User: The target is a bacterial 3-dehydroquinate dehydratase: MRIIIINGPNLNLLGKREENNYGCITLEELEIKIKSAFDDIEFTFYQSNHEGELIDMIQRAGNFNGLILNPGGYAHTSVAIKDALEELKIFKIEVHLSHLAKREDYRQILLTAQSCNGYISGFKEKGYLAAVYLIKAFNKED
The starting design is a 74-residue minibinder: MLTEADLRRIVEIVVGDNVEDYTFEEFIQGLAGLYLAKDAPGATLEDEDSEEAQEAFRIIEEQYEEIKARKAAQ

A model of the two together, with the target as the first chain:
């Protein structure tokens, strides 16, 4: 089974410069945790701060069995990413590190999640582990 | 197709040792997309009234309370 995990804007700074990130790990540490938790899955990891690069990678994801996307702030604003996800026919889960329901009003509008099969928010790195389990559960229905 | 066991396992994964970090309302809002995703690809939070969503909500709540009770007994 092959899963691609795409992290959007500012996720490259995870665990590096934010004094208020409780229990925050680096993006590299997150990748190690995911691989260690699921040794039967081939993971591809990608991160970009650029909307067009995220779109390009989503468009090329058709050979994977599932996609996990943390689109950062683009979750609330990017019709372009939403449209790219809609055209992609594999199983797609959106993940957010922070709890969306407790943030600003504009952060409660979930544009990109509407083109995903589901989403998980507010569980830090554990949200990624749950997303992987969900993809495995849906693909094991044989 | 997510089974009841799958839902309970997902709750265990996201909570871990940190059940007290969430109110139940915060917890269920963080997982809202899961019970909408079971049978409705591209579903939104707005489908919370379906029988399937309500059953998933019940299972998630039971598991959350079980973990909380387990933690309280430590």
């Amino acid at each position: 089974m092959r899963i691609i995990i795409i992290n959007g804007p500012n996720l490259n700074l995870l665990g590096k410069r934010e004094e208020n990130n409780y229990g925050c790990i680096t993006l590299e540490e997150l990748e190690i945790k995911i691989k260690s938790a699921f040794d039967d899955i081939e993971f591809t990891f990608y991160q970009s701060n650029h909307e067009g690069e995220l779109i390009d990678m989503i468009q090329r994801a058709g050979n994977f069995n599932g996609l996990i996307l943390n689109p950062g702030g683009y979750a609330h604003t990017s019709v372009a990413i939403k449209d790219a996800l809609e055209e992609l026919k594999i199983f797609k889960i959106e993940v957010h590190l922070s709890h969306l329901a407790k943030r600003e009003d504009y952060r409660q509008i979930l544009l990109t999640a509407q083109s995903c099969n589901g989403y998980i928010s507010g569980f830090k790195e554990k949200g990624y582990l749950a997303a992987v389990y969900l993809i495995k559960a849906f693909n094991k229905e044989d | 197709m997510l089974t009841e066991a799958d839902l309970r396992r997902i709750v265990e994964i996201v909570v871990g040792d940190n059940v007290e970090d969430y109110t139940f309302e915060e917890f269920i809002q963080g997982l809202a997309g899961l019970y909408l995703a079971k049978d409705a690809p591209g579903a939104t939070l707005e489908d919370e009234d379906s029988e399937e969503a309500q059953e998933a909500f019940r299972i998630i709540e039971e598991q959350y309370e079980e973990i909380k009770a387990r933690k309280a007994a430590q």
Where do they meet?

Reply: The binder's first helix lies against the target helix carrying Leu129, Ala130, Tyr133 and Leu134. Its second helix reaches target His99, Lys102 and Ser121, and both helices touch target Phe123. The binder loop that follows runs beside the target strand holding Tyr119 and Ile120. All structures and outcomes here are computed, not measured.

User: Take methionine in place of binder Val14, which touches target Phe123 from the first helix. Which binds more tightly, this design or the start?

Reply: Neither; they are predicted to be about equal, so valine stays. Methionine also reaches target Ile120 and Ala130, while the binder loop trades some contacts for others, with no apparent net benefit.

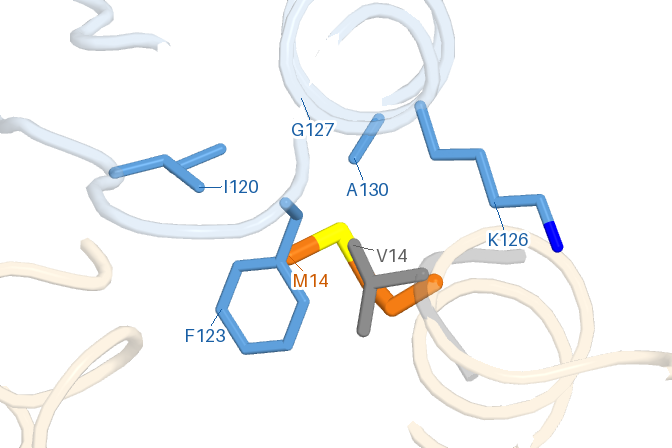
Methionine (orange) in place of binder Val14 (gray), with target residues including Ile120, Phe123 and Ala130 in blue. In every panel, a dashed line is a polar contact in that particular model; the text follows the consensus of the predictions, so the two can differ.

User: Binder Leu45, in a loop, rests on target Tyr119. Does tryptophan in its place outperform the start?

Reply: No, predicted performance is on par, and leucine stays. Tryptophan makes no lasting target contact, which suggests that the leucine's contact contributes little.

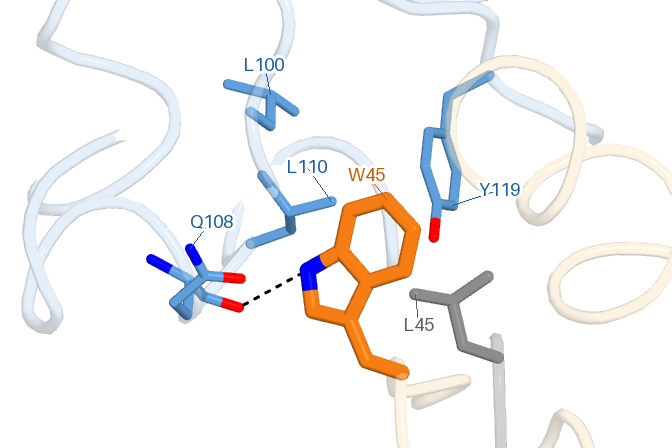
Tryptophan in place of binder Leu45, with target Leu100, Gln108, Leu110 and Tyr119.

User: What is the verdict on aspartate in place of binder Ala37, a loop residue that grazes target Asn117, Gly118 and Phe138?

Reply: Favourable; predicted binding rises greatly, making this the best design so far. Asp37 only brushes target Phe138, but the binder repositions. Its Gly33 gains a backbone hydrogen bond with target Tyr119, and its Tyr35 meets target Phe91 and Asn117, while its Leu34 and Leu45 leave target Ile120 and Tyr119, respectively. The Met14 design makes the same trades without benefit, so they alone do not explain the gain.

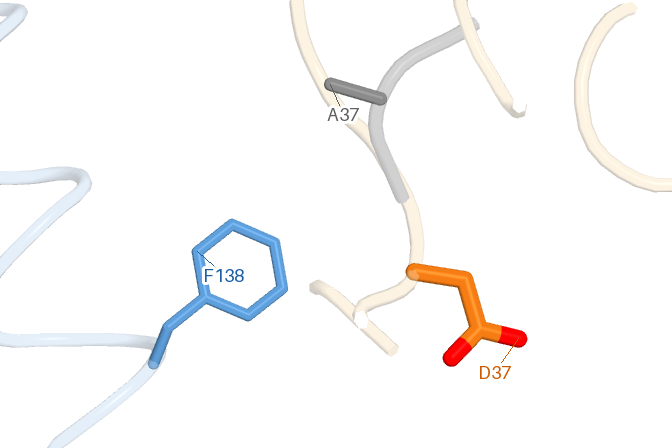
Aspartate in place of binder Ala37, with target Phe138 and the old binder laid onto the new pose.

User: With Asp37 carried forward, binder loop residue Glu46 hydrogen-bonds to target Tyr119. Does lysine in its place favour or disfavour the complex?

Reply: The complex is predicted to be disfavoured. Lysine finds no stable partner and the binder shifts, parting its Leu2 from target Phe138 and its Tyr35 from target Phe91 and Asn117. The glutamate's hydrogen bond may help position the loop.

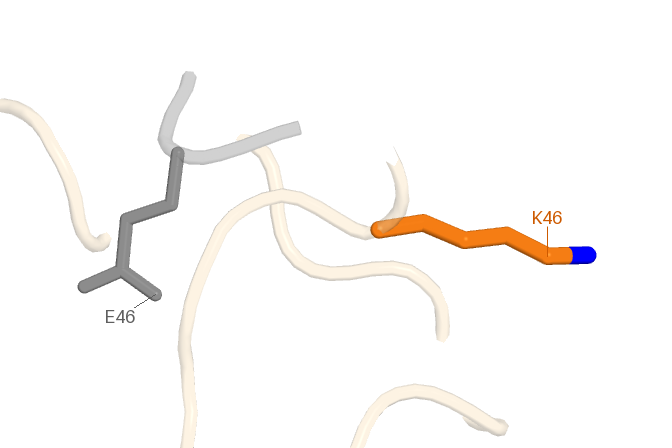
Lysine in place of binder Glu46, with the old binder laid onto the new pose.

User: Binder Leu2, just before the first helix, touches target Leu134 and Phe138. Is glycine in its place tolerated without loss of affinity?

Reply: No, predicted affinity falls. Glycine has no lasting hold on the target, and although binder Ile10 picks up target Ala130, that apparently cannot replace the leucine's cover of a hydrophobic patch.

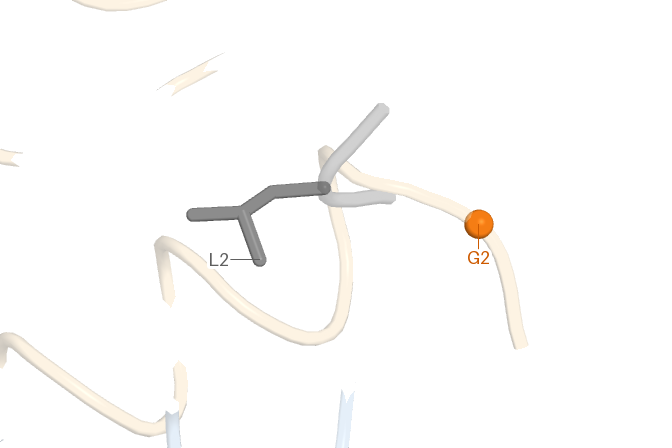
Glycine in place of binder Leu2, with the old binder overlaid on the new pose.

User: Binder Leu36, in the loop, only skims target Phe138. Would tryptophan in its place make the binder better?

Reply: Probably not; it looks worse. Tryptophan settles on target Tyr119 in a shifted pose, and binder Leu34 regains target Ile120. However, binder Leu2 loses target Phe138, and binder Tyr35 loses target Phe91 and Asn117. The large ring may draw the loop away from more useful contacts.

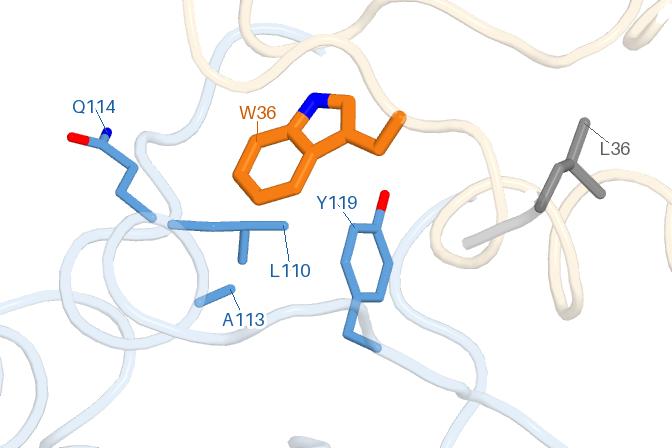
Tryptophan in place of binder Leu36, with target Leu110, Gln114 and Tyr119 and the old binder laid onto the new pose.

User: Consider valine in place of binder Ile10, which meets target Tyr133 and Leu134 from the first helix. Does this or the best design so far bind more tightly?

Reply: Neither; the predictions are about equivalent, and isoleucine stays. Valine reaches the same residues, so a slightly smaller branched side chain seems sufficient.

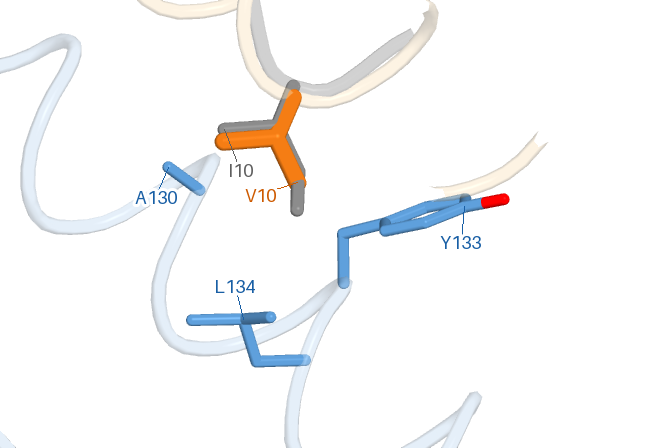
Valine in place of binder Ile10, with target Ala130, Tyr133 and Leu134.

User: In the same helix, binder Asp6 lies against target Tyr133, hydrogen-bonds to it and forms a salt bridge with target Lys140. Does tyrosine in its place outperform the best design so far?

Reply: No, it is predicted to do far worse. Tyrosine touches target Tyr133, Ala137 and Asp142 and hydrogen-bonds to the Asp142 backbone. The original hydrogen bond and salt bridge are gone, and they probably matter more than the added surface.

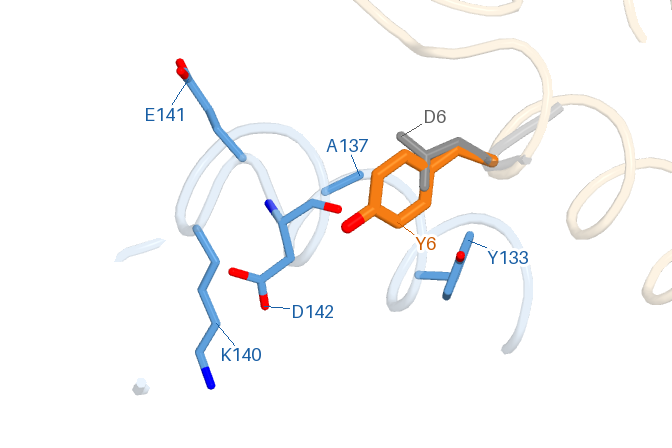
Tyrosine in place of binder Asp6, with target Tyr133, Ala137, Lys140 and Asp142.

User: Binder loop residue Leu34 touches target Leu134 and shares a backbone hydrogen bond with target Tyr119. How would you judge glutamate in its place?

Reply: Unfavourable; predicted binding drops sharply. Glutamate turns to hydrogen-bond with target Asn117, binder Ala32 takes over the backbone pairing with target Tyr119, and binder Tyr35 loses target Phe91 and Asn117. A charge probably suits the leucine's hydrophobic site poorly, pushing the loop out of register.

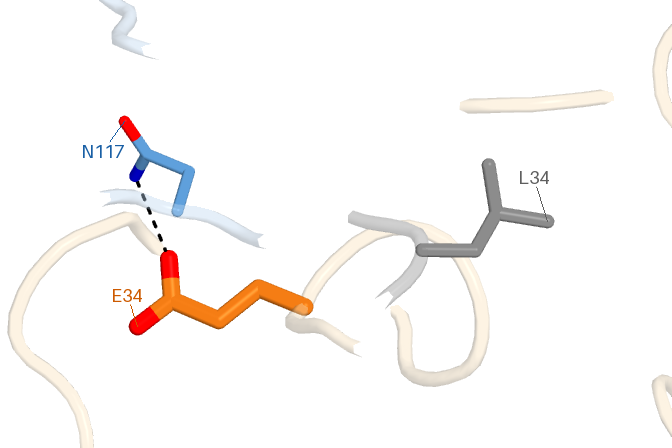
Glutamate in place of binder Leu34, with target Asn117 and the old binder overlaid on the new pose.

User: Binder Glu26, in the second helix, has a salt bridge with target Lys102 and a backbone hydrogen bond to target His99. Is complex formation helped or hindered by arginine in its place?

Reply: Strongly hindered, by prediction. No reliable pose emerges, so the new contacts are unknown. A plausible cause is that arginine replaces attraction to the lysine with repulsion.

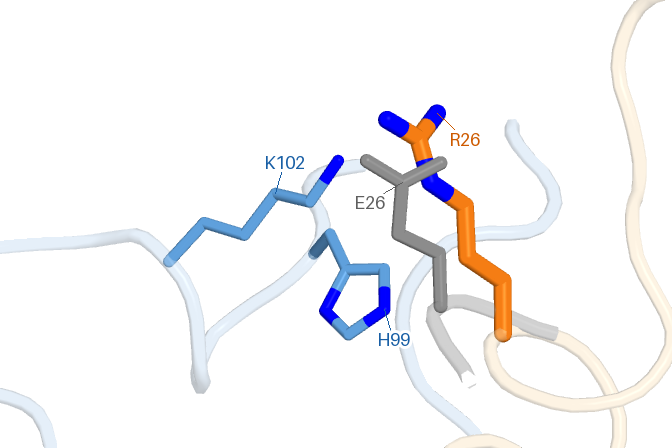
Arginine in place of binder Glu26, with target His99 and Lys102.

User: Further along that helix, binder Gly30 bonds backbone to backbone with target Ser121. Can valine take its place without costing affinity?

Reply: No, the expected loss is large, and the binder cannot be placed with confidence. Glycine probably allows a close approach of the backbones that a branched side chain obstructs.

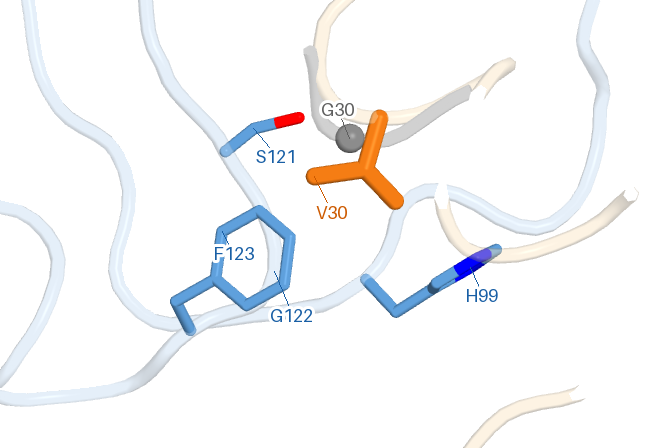
Valine in place of binder Gly30, with target His99, Ser121, Gly122 and Phe123.

User: Binder Ile13, in the first helix, sits against target Leu129, Ala130 and Tyr133. Would alanine in its place be an improvement?

Reply: Probably not; it looks far worse. Alanine retains only target Tyr133, and binder Asp6 and Ile10 both lose hold of that ring. Isoleucine's bulk seems to seat this whole stretch of helix.

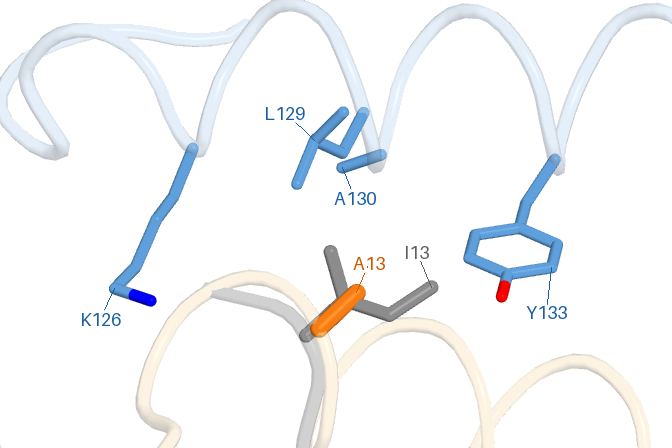
Alanine in place of binder Ile13, with target Lys126, Leu129, Ala130 and Tyr133.

User: Binder Val14 still touches target Phe123. With Asp37 present, which binds more tightly, methionine in place of Val14 or the best design so far?

Reply: The best design so far, by a wide predicted margin. Methionine again touches target Ile120, Phe123 and Ala130, so its contacts do not explain the drop. An edit that is neutral in one design can be costly in another.

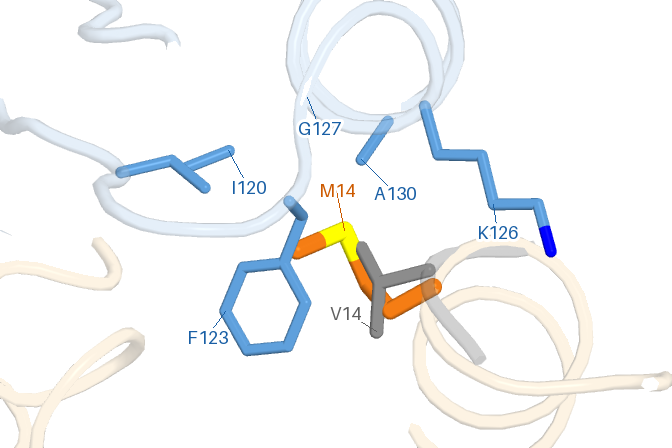
Methionine in place of binder Val14, with target Ile120, Phe123 and Ala130.

User: Back at binder Asp6, with its bonds to target Tyr133 and Lys140, is it fair to say that valine in its place does better?

Reply: No, it is predicted to underperform. Valine touches target Tyr133 and Ala137 but forms neither the hydrogen bond nor the salt bridge. As with tyrosine, packing seems a poor substitute for those polar links.

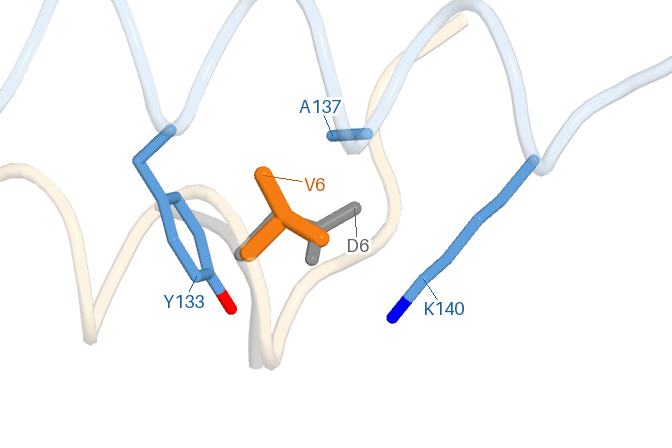
Valine in place of binder Asp6, with target Tyr133, Ala137 and Lys140.

User: Binder Gln29, in the second helix, leans on target His99 and Ala101. What verdict does asparagine in its place get?

Reply: Neutral; predicted binding is about flat, and glutamine stays. The shorter side chain only grazes target His99 and Ser121, and binder Glu26 packs less closely against target Lys102. That packing appears to count for little.

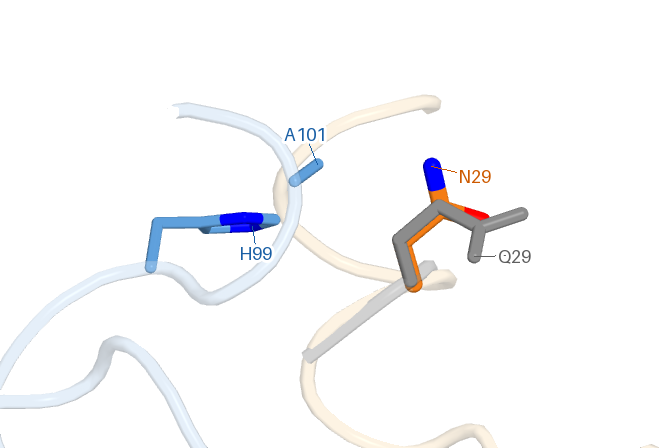
Asparagine in place of binder Gln29, with target His99 and Ala101.

User: Binder loop residue Tyr35 contacts target Phe91, Asn117 and Phe138. Is the complex favoured or disfavoured by proline in its place?

Reply: Strongly favoured in the prediction, and this becomes the best design so far. Proline keeps those partners and adds target Ile93, Gly118 and Leu134. Binder Val15 also meets target Phe123, and binder Leu34 regains target Ile120. The compact ring probably sits deeper in this largely hydrophobic pocket and may stiffen the loop.

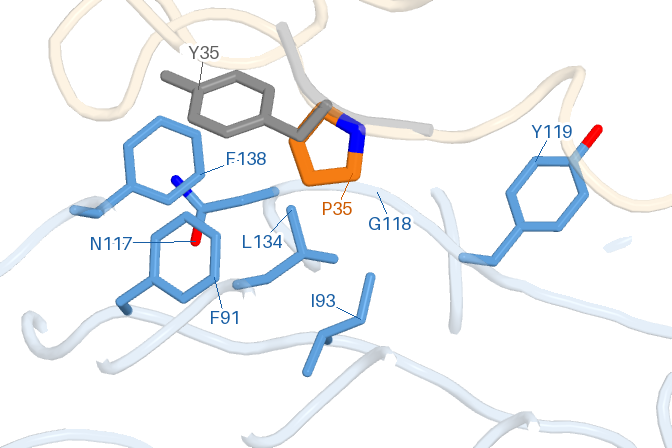
Proline in place of binder Tyr35, with target Phe91, Ile93, Asn117, Gly118, Leu134 and Phe138.

User: In that pocket, is tryptophan in place of binder Pro35 tolerated?

Reply: No, computed affinity falls steeply. Tryptophan holds only target Phe91 and Asn117. Binder Val15 leaves target Phe123, and binder Leu34 loses both target Ile120 and its backbone bond to target Tyr119. Like tyrosine, tryptophan seems too large to enter fully.

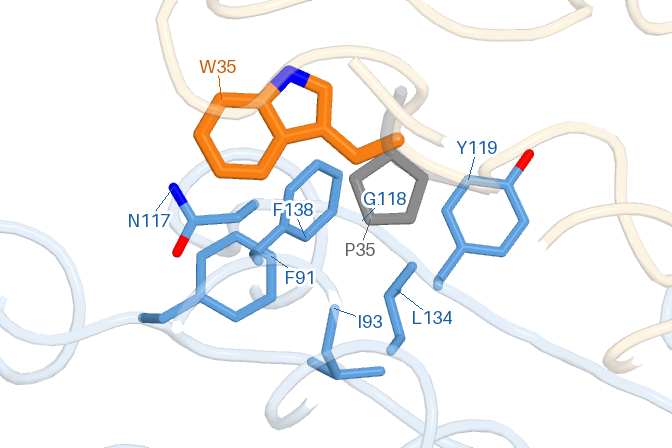
Tryptophan in place of binder Pro35, with target Phe91, Ile93, Asn117, Leu134 and Phe138.

User: Binder Arg9, in the first helix, lies against target Tyr133. Would isoleucine in its place improve the binder?

Reply: Probably not; it looks unchanged, so arginine stays. Isoleucine touches the same ring, suggesting that this contact needs no charge. Binder Tyr22 also replaces binder Gln29 against target His99.

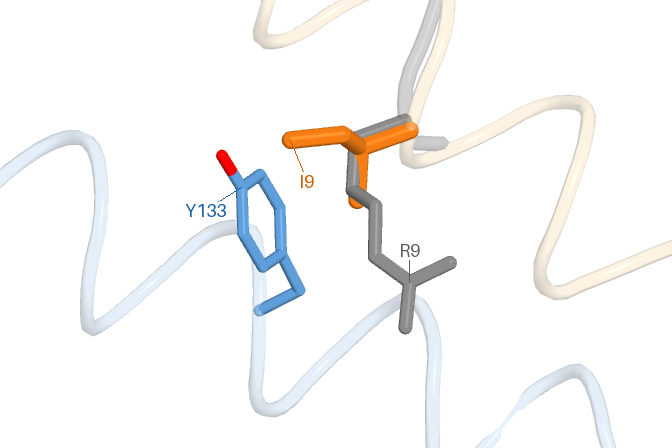
Isoleucine in place of binder Arg9, with target Tyr133.

User: Which design is best overall?

Reply: The one with aspartate in place of Ala37 and proline in place of Tyr35. It is predicted to bind far better than the start, with a confidently modelled interface.

Its sequence is: MLTEADLRRIVEIVVGDNVEDYTFEEFIQGLAGLPLDKDAPGATLEDEDSEEAQEAFRIIEEQYEEIKARKAAQ

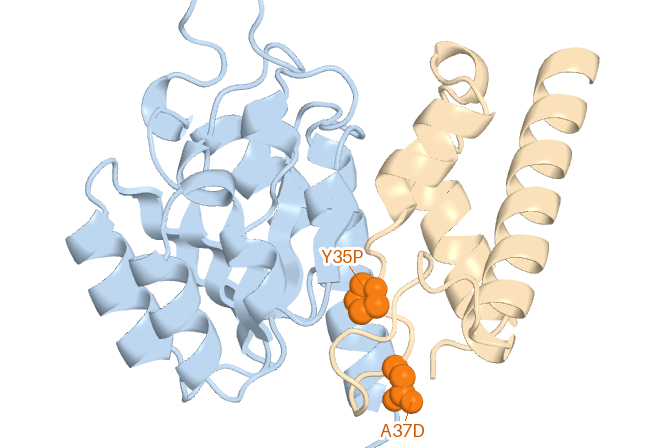
The whole final complex, with the target pale blue, the binder pale orange and the changed side chains, Pro35 and Asp37, as orange spheres.

User: What does this target want from a binder?

Reply: The predictions favour hydrophobic cover of the target helix by binder Leu2 and Ile13, with some latitude at positions 9 and 10. Binder Val14, Val15, Tyr22, Phe27 and Leu31 surround target Phe123. Acidic side chains are preferred at binder positions 6 and 26, facing target Lys140 and Lys102, and also at 46 and, for unclear reasons, 37. Binder Gly30 appears to leave room for backbone pairing with target Ser121. In the loop, the predictions favour a hydrophobic Leu34, paired like binder Gly33 with the backbone of target Tyr119, and a compact Pro35 among target Phe91, Ile93, Leu134 and Phe138.

They argue against trimming binder Leu2 or Ile13, removing the charge at 6, reversing it at 26 or 46, and putting an acid at 34. Extra bulk at 30, large aromatic rings at 35 or 36, and methionine at 14 alongside Asp37 are also disfavoured.